Designing a minibinder against the ribonuclease P protein component

A phenylalanine on a helix, with a lysine right beside it, was the most distinctive residue of this site on the ribonuclease P protein component from Saprospirales. The site also took in partly hydrophobic strands and a lysine-bearing loop. All structures and binding effects here were model predictions, and experiments might disagree.

Target sequence: MKNFSFKKEERLTSTKVIGRMFKEGQSFGQYPLRLVWLPQGSDSPVPLQVVVSVPKKRFKKAVDRNRIRRRVKEAYRLNKGRIYQRLDGRGARFALMIIYTGQEEMSFEVIDQAMRQMLARFLKKTAETTN

Starting binder, 94 residues: DEEEFFKNLSSEEIIFRLLRLYISNDREEAKEFLRKVFGIDEDDERLNDLVDTFEFVFRKALEYLKQGNKEEQKEAFEWMFIFIDIFEDILKDD

The predicted pose of the binder on its target:
């Protein structure tokens, strides 16, 4: 159970920040995921705050959505250590929205590979804007 | 009952009702509809940010629905669905 949960300070729950992400956020796709992000100020307690979305339109049953959500969260948890190190080195903070865009429920291995690639692309894109 | 009705609305139903309310410029009814859909108290400090953000997102989507190409219209619908799903997850989780 706790392997699927984000720590409280890692959860993005601010309606104001989420609203700004829709207005001003940058995004790209890394199938079966899409990343949206927004810089945050230095007063964030952690380098990244994250929200994960699995669309009700495509996945009608809650058990299926929760299973996909758990897989996405676990993939993020396994990869976040590398990204935390690099963001701390820059003093950078971000809000992230990770959206599952897969047409069907993908295996953990597919999601993990996409997560790894997505986070690497994110680091590269944000390195040129955070100097 | 009323709470059960709003709790059981599909994302499509929420989108359709909000689009109609914003087209009609019924902003106070849109605020009350959002409050009931998400189960937010009238004095919750998050309500105004939610209402302002929904209005921005949906009016932007309306621009694309009225004057956008097929790709822009599809993207507008996708964002409205994503937006509703995220707020349902964060506001109903606790």
């Amino acid at each position: 159970m706790k392997n699927f949960s984000f720590k409280k300070e890692e959860r993005l729950t601010s309606t104001k920040v989420i609203g700004r992400m829709f207005k001003e956020g940058q995004s790209f796709g890394q199938y079966p995921l899409r990343l949206v992000w927004l810089p945050q100020g230095s007063d964030s307690p952690v380098p990244l705050q994250v929200v994960v979305s699995v669309p009700k339109k495509r996945f009608k049953k809650a058990v299926d959505r929760n299973r996909i959500r758990r897989r996405v969260k676990e993939a993020y948890r396994l990869n976040k250590g590398r990204i935390y190190q690099r963001l701390d080195g820059r003093g950078a903070r971000f809000a992230l929205m990770i959206i599952y865009t897969g047409q069907e429920e993908m295996s953990f291995e597919v999601i993990d590979q996409a997560m790894r690639q997505m986070l690497a692309r994110f680091l590269k894109k944000t390195a040129e804007t955070t100097n | 009952d009323e709470e059960e009705f709003f709790k059981n609305l599909s994302s499509e139903e929420i989108i359709f009702r909000l689009l109609r309310l914003y087209i009609s410029n019924d902003r106070e009814e849109a605020k009350e509809f959002l409050r009931k859909v998400f189960g937010i108290d009238e004095d919750d400090e998050r309500l105004n940010d939610l209402v302002d953000t929904f209005e921005f997102v949906f009016r932007k989507a309306l621009e694309y629905l009225k004057q956008g190409n097929k790709e822009e219209q599809k993207e507008a619908f996708e964002w409205m669905f994503i937006f509703i799903d995220i707020f349902e997850d964060i506001l109903k989780d606790d």

The binder engaged mainly through helices 4 and 5. Its Val57, Trp79, Ile82 and Phe83 surrounded that phenylalanine, target Phe22, while its acidic residues paired with target lysines and arginines. Each variant was compared with the parent sequence, meaning the best design up to that point, and only improvements were carried forward.

1. Glu75Ala, in binder helix 5, had a neutral predicted effect. The glutamate had formed a salt bridge with target Arg34, and alanine made no lasting contact, so that charge pair probably contributed little.

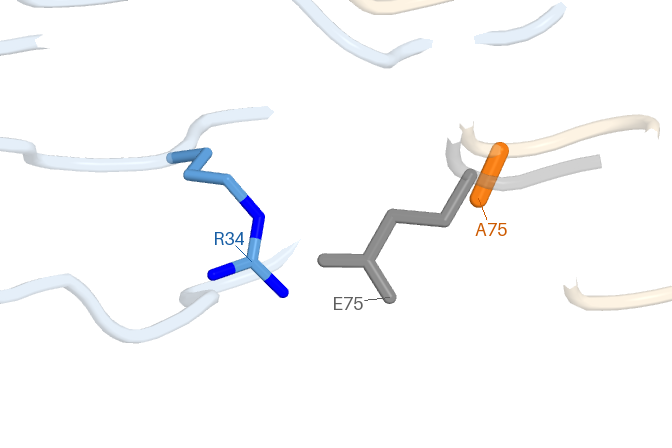
Glu75Ala beside target Arg34, with the old side chain gray, the new one orange and target residues blue. Here and below, any dashes link polar atoms that lie close in one sampled model; a bond that most other predictions lack is treated as absent in the text.

2. Lys7Gln with Phe56Tyr left the prediction essentially unchanged. Binder position 7, in helix 1, stayed off the interface. In helix 4, tyrosine rested against target Lys23 as phenylalanine had, with no evident benefit from its hydroxyl.

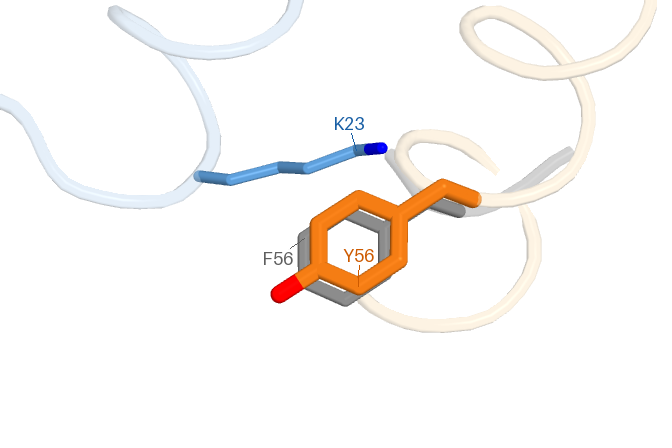
Phe56Tyr next to target Lys23.

3. For Asp49Met, Phe83Asn, Asp85Phe and Leu91Ile together, the predicted effect was strongly negative. The binder could not be placed reliably, so the new contacts were unknown. Binder Asp49 and Leu91 had only grazed the target, whereas Phe83 had met target Phe22 and Asp85 had hydrogen-bonded to the target Lys56 backbone. Putting polar asparagine in a hydrophobic cluster was a plausible cause, but it was not isolated.

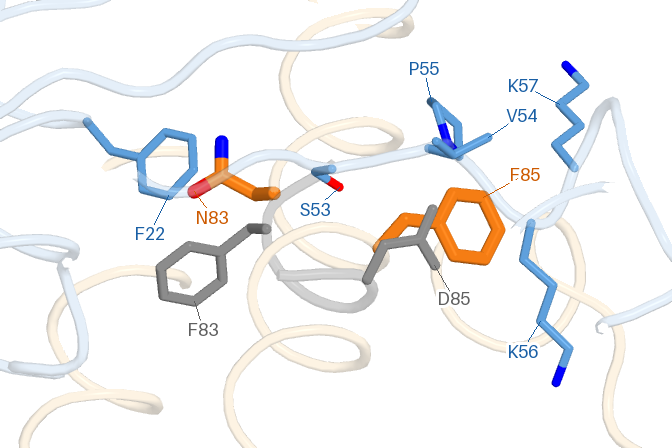
Asp85Phe and Phe83Asn with target Phe22 and Ser53 through Lys57.

4. Arg46His plus Phe56Leu, both in helix 4, came out neutral. Histidine gave up a faint contact with target Thr15, and leucine still lay against target Lys23, suggesting that the lysine's hydrocarbon stem did not need an aromatic partner.

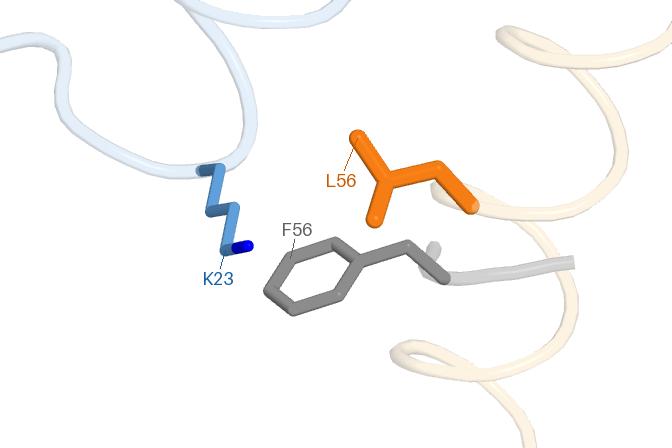
Phe56Leu beside target Lys23.

5. Pairing Arg46Tyr with Ile90Phe had a negative predicted effect. Binder position 46 still just brushed target Thr15. Phenylalanine at 90, late in helix 5, kept target Thr13 but lost Ile18, and binder Trp79 left target Ile99. The ring may have been too bulky there, though neither mutation was tested alone.

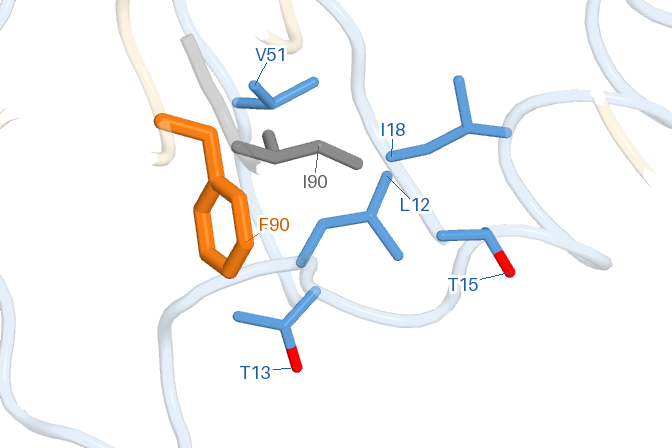
Ile90Phe among target Leu12, Thr13, Thr15, Ile18 and Val51.

6. The predicted effect of Phe56Met with Asp85Phe was neutral. Methionine reached target Gly19 and Phe22 as well as Lys23. Phenylalanine at 85 traded target Pro55 and the Lys56 backbone hydrogen bond for Val52, Ser53, Val54, Arg65 and Arg69, while binder Phe81 and Glu88 lost the loop lysines. New packing may have offset those losses.

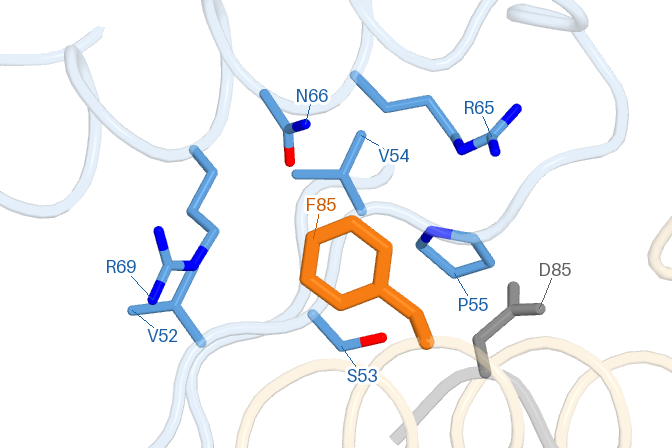
Asp85Phe with target Val52 through Pro55, Arg65, Asn66 and Arg69.

7. Glu78Asp, in helix 5, made no appreciable difference to the prediction. The glutamate had lacked a stable partner, and aspartate formed a salt bridge with target Lys57. Surface charge pairs compete with water, which may explain the lack of gain.

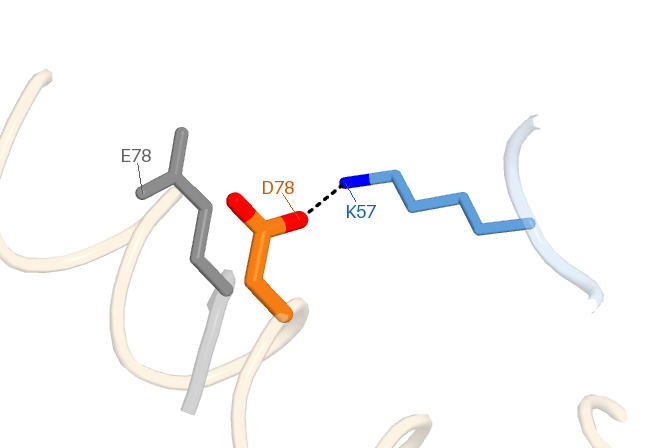
Glu78Asp near target Lys57.

8. With Glu88Pro, the predicted effect was neutral. The salt bridge to target Lys56 disappeared, and binder Trp79 and Ile82 lost target Ile99, though Trp79 gained Met21. Proline usually disrupts helices, but was perhaps tolerated this near the end of helix 5.

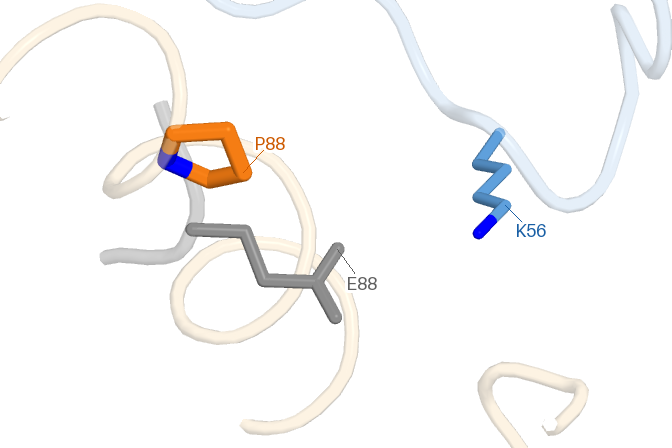
Glu88Pro near target Lys56.

9. Combining Phe56Leu and Glu75Ser left the prediction level with the parent sequence. Leucine preserved the contact with target Lys23, and serine dropped the bridge to target Arg34, which again looked dispensable.

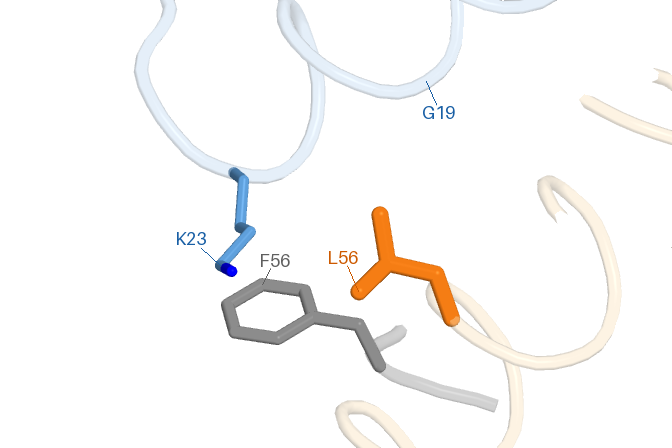
Phe56Leu with target Gly19 and Lys23.

10. Thr53Leu, in helix 4, had a strongly positive predicted effect and became the parent sequence. Both side chains sat over target Gly19, where the absence of a side chain left room. Binder Asp49 gained a hydrogen bond to target Thr15 and a salt bridge to Lys16, and binder Phe56 reached target Phe22, although binder Trp79 lost Ile99 and Asp85 lost Lys56. Leucine, more hydrophobic and helix-favoring than threonine, may have seated helix 4 better in this background.

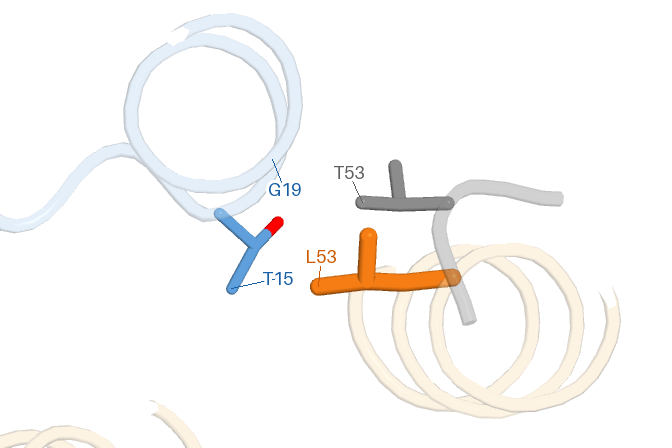
Thr53Leu facing target Thr15 and Gly19.

11. Ile14Val, Leu53Thr, Val57Leu and Ile90Val together gave a positive predicted effect, and all were carried forward. Binder position 14 remained off the interface. The restored threonine touched target Phe22 as well as Gly19, Leu57 met Phe22 more lightly than valine had, and Val90 kept target Thr13. Binder Trp79 regained target Ile99, and Asp49 swapped its salt bridge with target Lys16 for a backbone hydrogen bond. No single mutation could be credited, but leucine at 53 was evidently not essential.

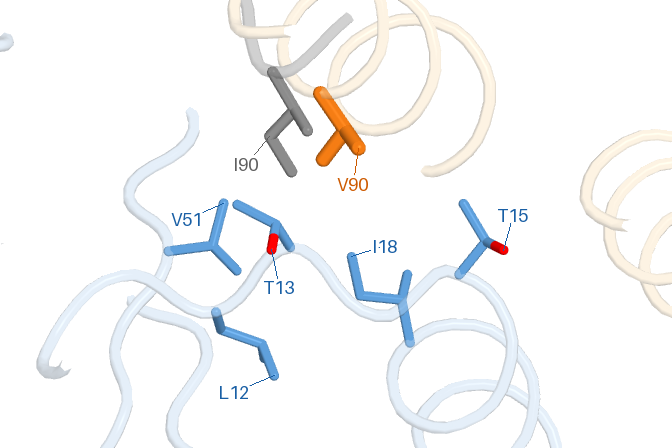
Ile90Val among target Leu12, Thr13, Thr15, Ile18 and Val51.

12. For Arg35Ala with Phe87Leu, the predicted effect was positive, giving a new parent sequence. Position 35, in binder helix 3, had no lasting target contact either way. Leucine at 87 only skimmed target Thr15, where phenylalanine had rested, and binder Leu50 now met that threonine. The smaller residue might have made room for helix 4, though Arg35Ala could have helped indirectly.

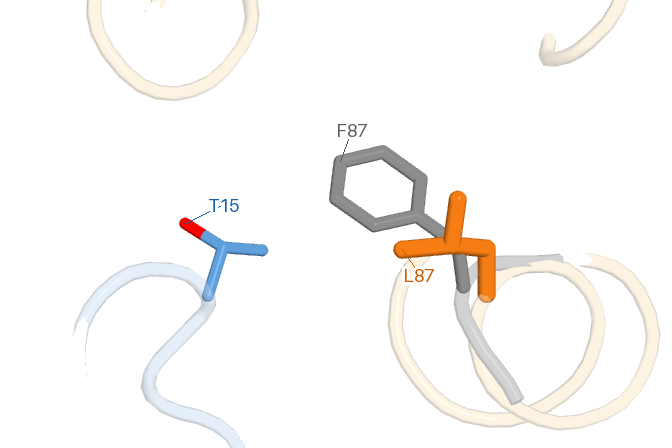
Phe87Leu beside target Thr15.

13. Asp49Gln, Leu57Tyr, Asp85Ala and Leu87Phe had a large negative predicted effect. Glutamine stayed against target Thr15 and Lys16 without aspartate's hydrogen bonds, and alanine exchanged the bond to target Lys56 for a backbone bond to Ser53. Tyrosine bonded to the target Phe22 backbone, and phenylalanine returned to Thr15. Binder Lys92 also approached target Arg69, so repulsion and lost bonds may have outweighed the additions.

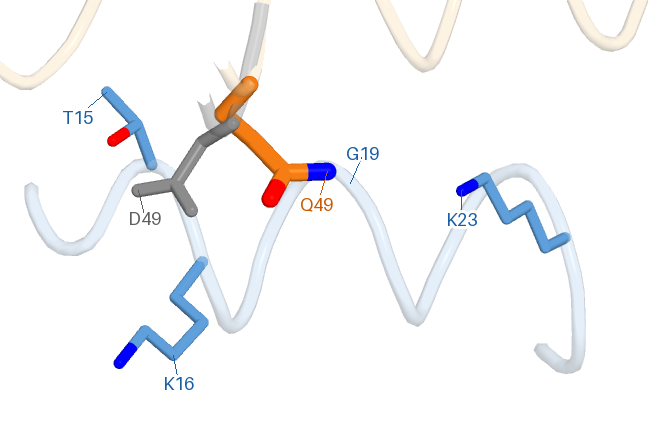
Asp49Gln with target Thr15, Lys16, Gly19 and Lys23.

14. On its own, Phe83Val was negative in the prediction. The ring had spanned target Ile18 and Phe22, whereas valine reached only Phe22, and binder Ile86 lost Phe22. Valine was probably too short to cover this hydrophobic patch.

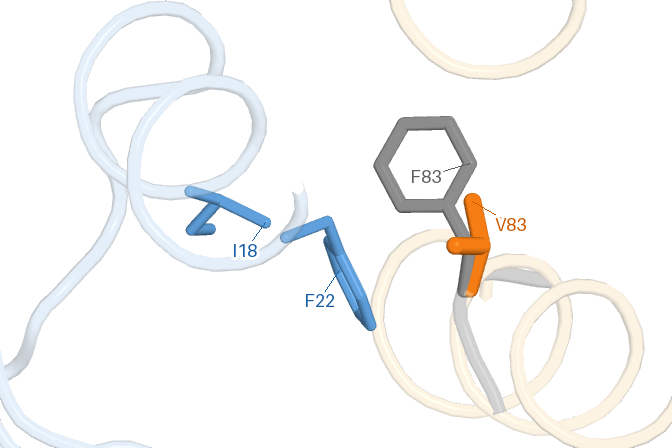
Phe83Val facing target Ile18 and Phe22.

15. Asp49Phe with Phe56Tyr produced a negative predicted effect. Phenylalanine lay against target Thr15 and Lys16 but could not hydrogen-bond to them, while tyrosine added a bond to the target Lys23 backbone. Since Phe56Tyr had been tolerated in variant 2, losing the aspartate was the likelier cause.

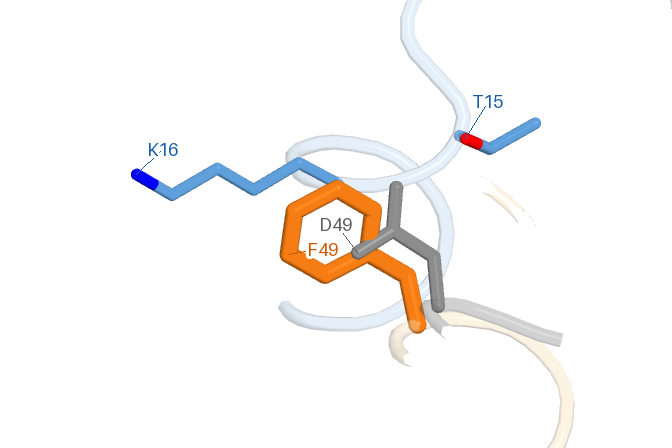
Asp49Phe beside target Thr15 and Lys16.

16. When Phe56Trp, Phe81Trp, Asp85Trp and Leu87Asn were combined, the predicted effect was strongly negative. Binder Trp56 kept target Lys23, Trp81 lost target Lys57, and Trp85 lay along target Pro55 to Lys57 without the backbone hydrogen bond. Polar Asn87 merely grazed target Thr15 and Ile18, and binder Phe83 lost Ile18. Added bulk may have displaced helix 5.

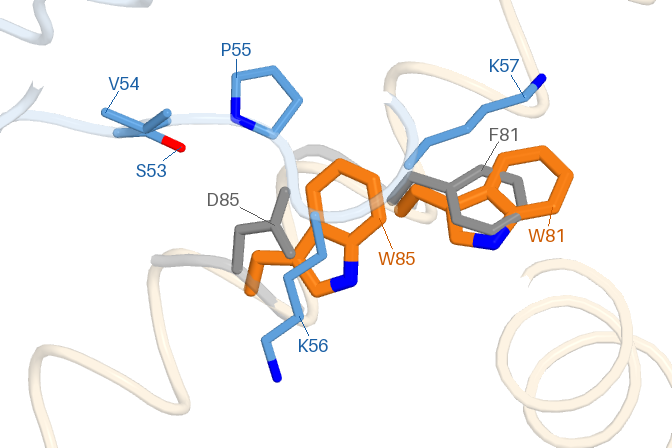
Asp85Trp and Phe81Trp along target Ser53 through Lys57.

17. Phe83Trp, Asp85Phe, Leu87Ile and Glu88Ala together were sharply negative in the prediction. Tryptophan held target Phe22 but lost Ile18, which binder Ile87 picked up along with Thr15. The mutations at 85 and 88 removed the hydrogen bond and salt bridge to target Lys56, and binder Lys74 drew near target Lys57. Those Lys56 bonds had been expendable in variant 6, so poor fit at 83 or charge repulsion may have mattered more.

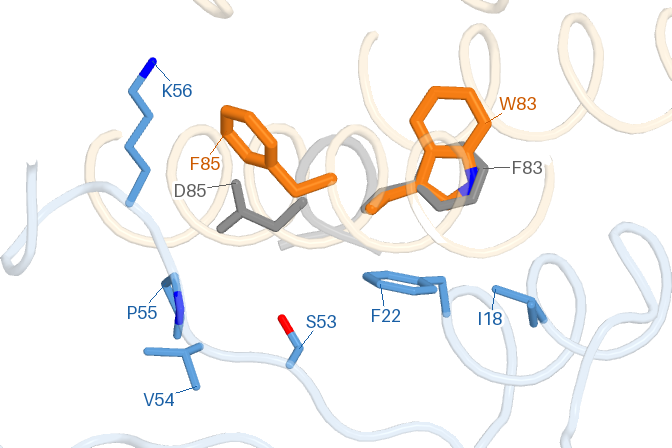
Asp85Phe and Phe83Trp with target Ile18, Phe22 and Ser53 through Lys56.

18. Phe83Tyr had a neutral predicted effect. Tyrosine covered target Ile18 and Phe22 just as phenylalanine had, suggesting that a ring of this size suited the patch.

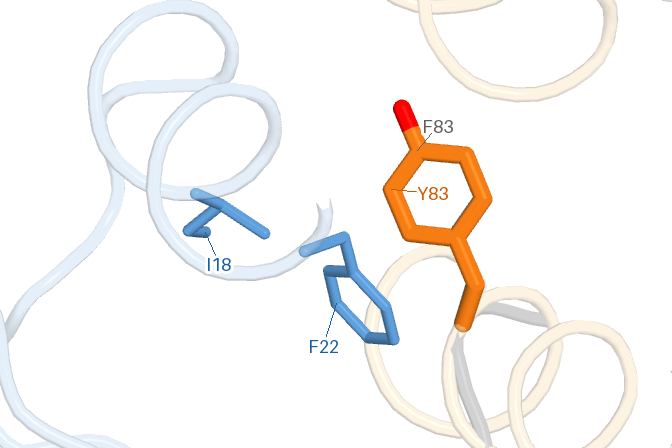
Phe83Tyr facing target Ile18 and Phe22.

The best design overall was variant 12, which differed from the start by Ile14Val, Arg35Ala, Val57Leu, Phe87Leu and Ile90Val. Its interface was confidently modelled, and the net predicted effect was strongly positive.

Final sequence: DEEEFFKNLSSEEVIFRLLRLYISNDREEAKEFLAKVFGIDEDDERLNDLVDTFEFLFRKALEYLKQGNKEEQKEAFEWMFIFIDILEDVLKDD

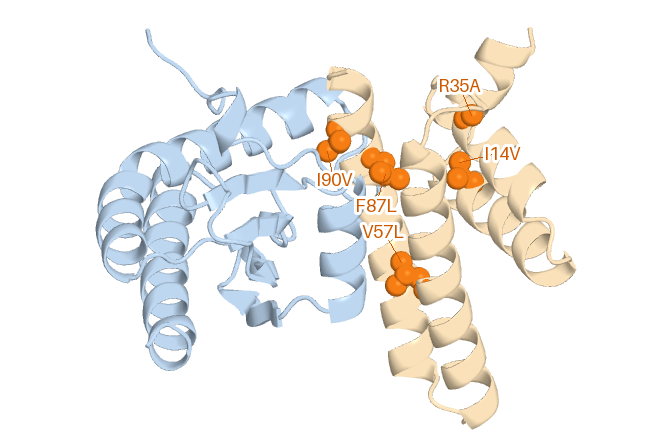
The final complex, with the target pale blue, the binder pale orange and side chains that differ from the start as orange spheres.

The predictions favored a hydrophobic face on binder helix 5, with Trp79, Ile82, Phe83 and Ile86 covering target Phe22, Ile18 and the neighboring strands. Of these only position 83 was varied, and it did best with phenylalanine or tyrosine. On helix 4, they favored Asp49, hydrogen-bonded to target Thr15 and Lys16, and either leucine or threonine at 53 over target Gly19, depending on the surrounding sequence. Modest aliphatic residues at binder positions 57, 87 and 90 accompanied gains, though never in isolation.

Binder position 56 accepted several hydrophobic side chains, and individual salt bridges from 75, 78 and 88 made little predicted difference. The predictions argued against a small residue at 83 and, less directly, against replacing Asp49, placing a ring at 90, or changing Asp85 together with 83 or 87, a feature shared by every strongly negative variant.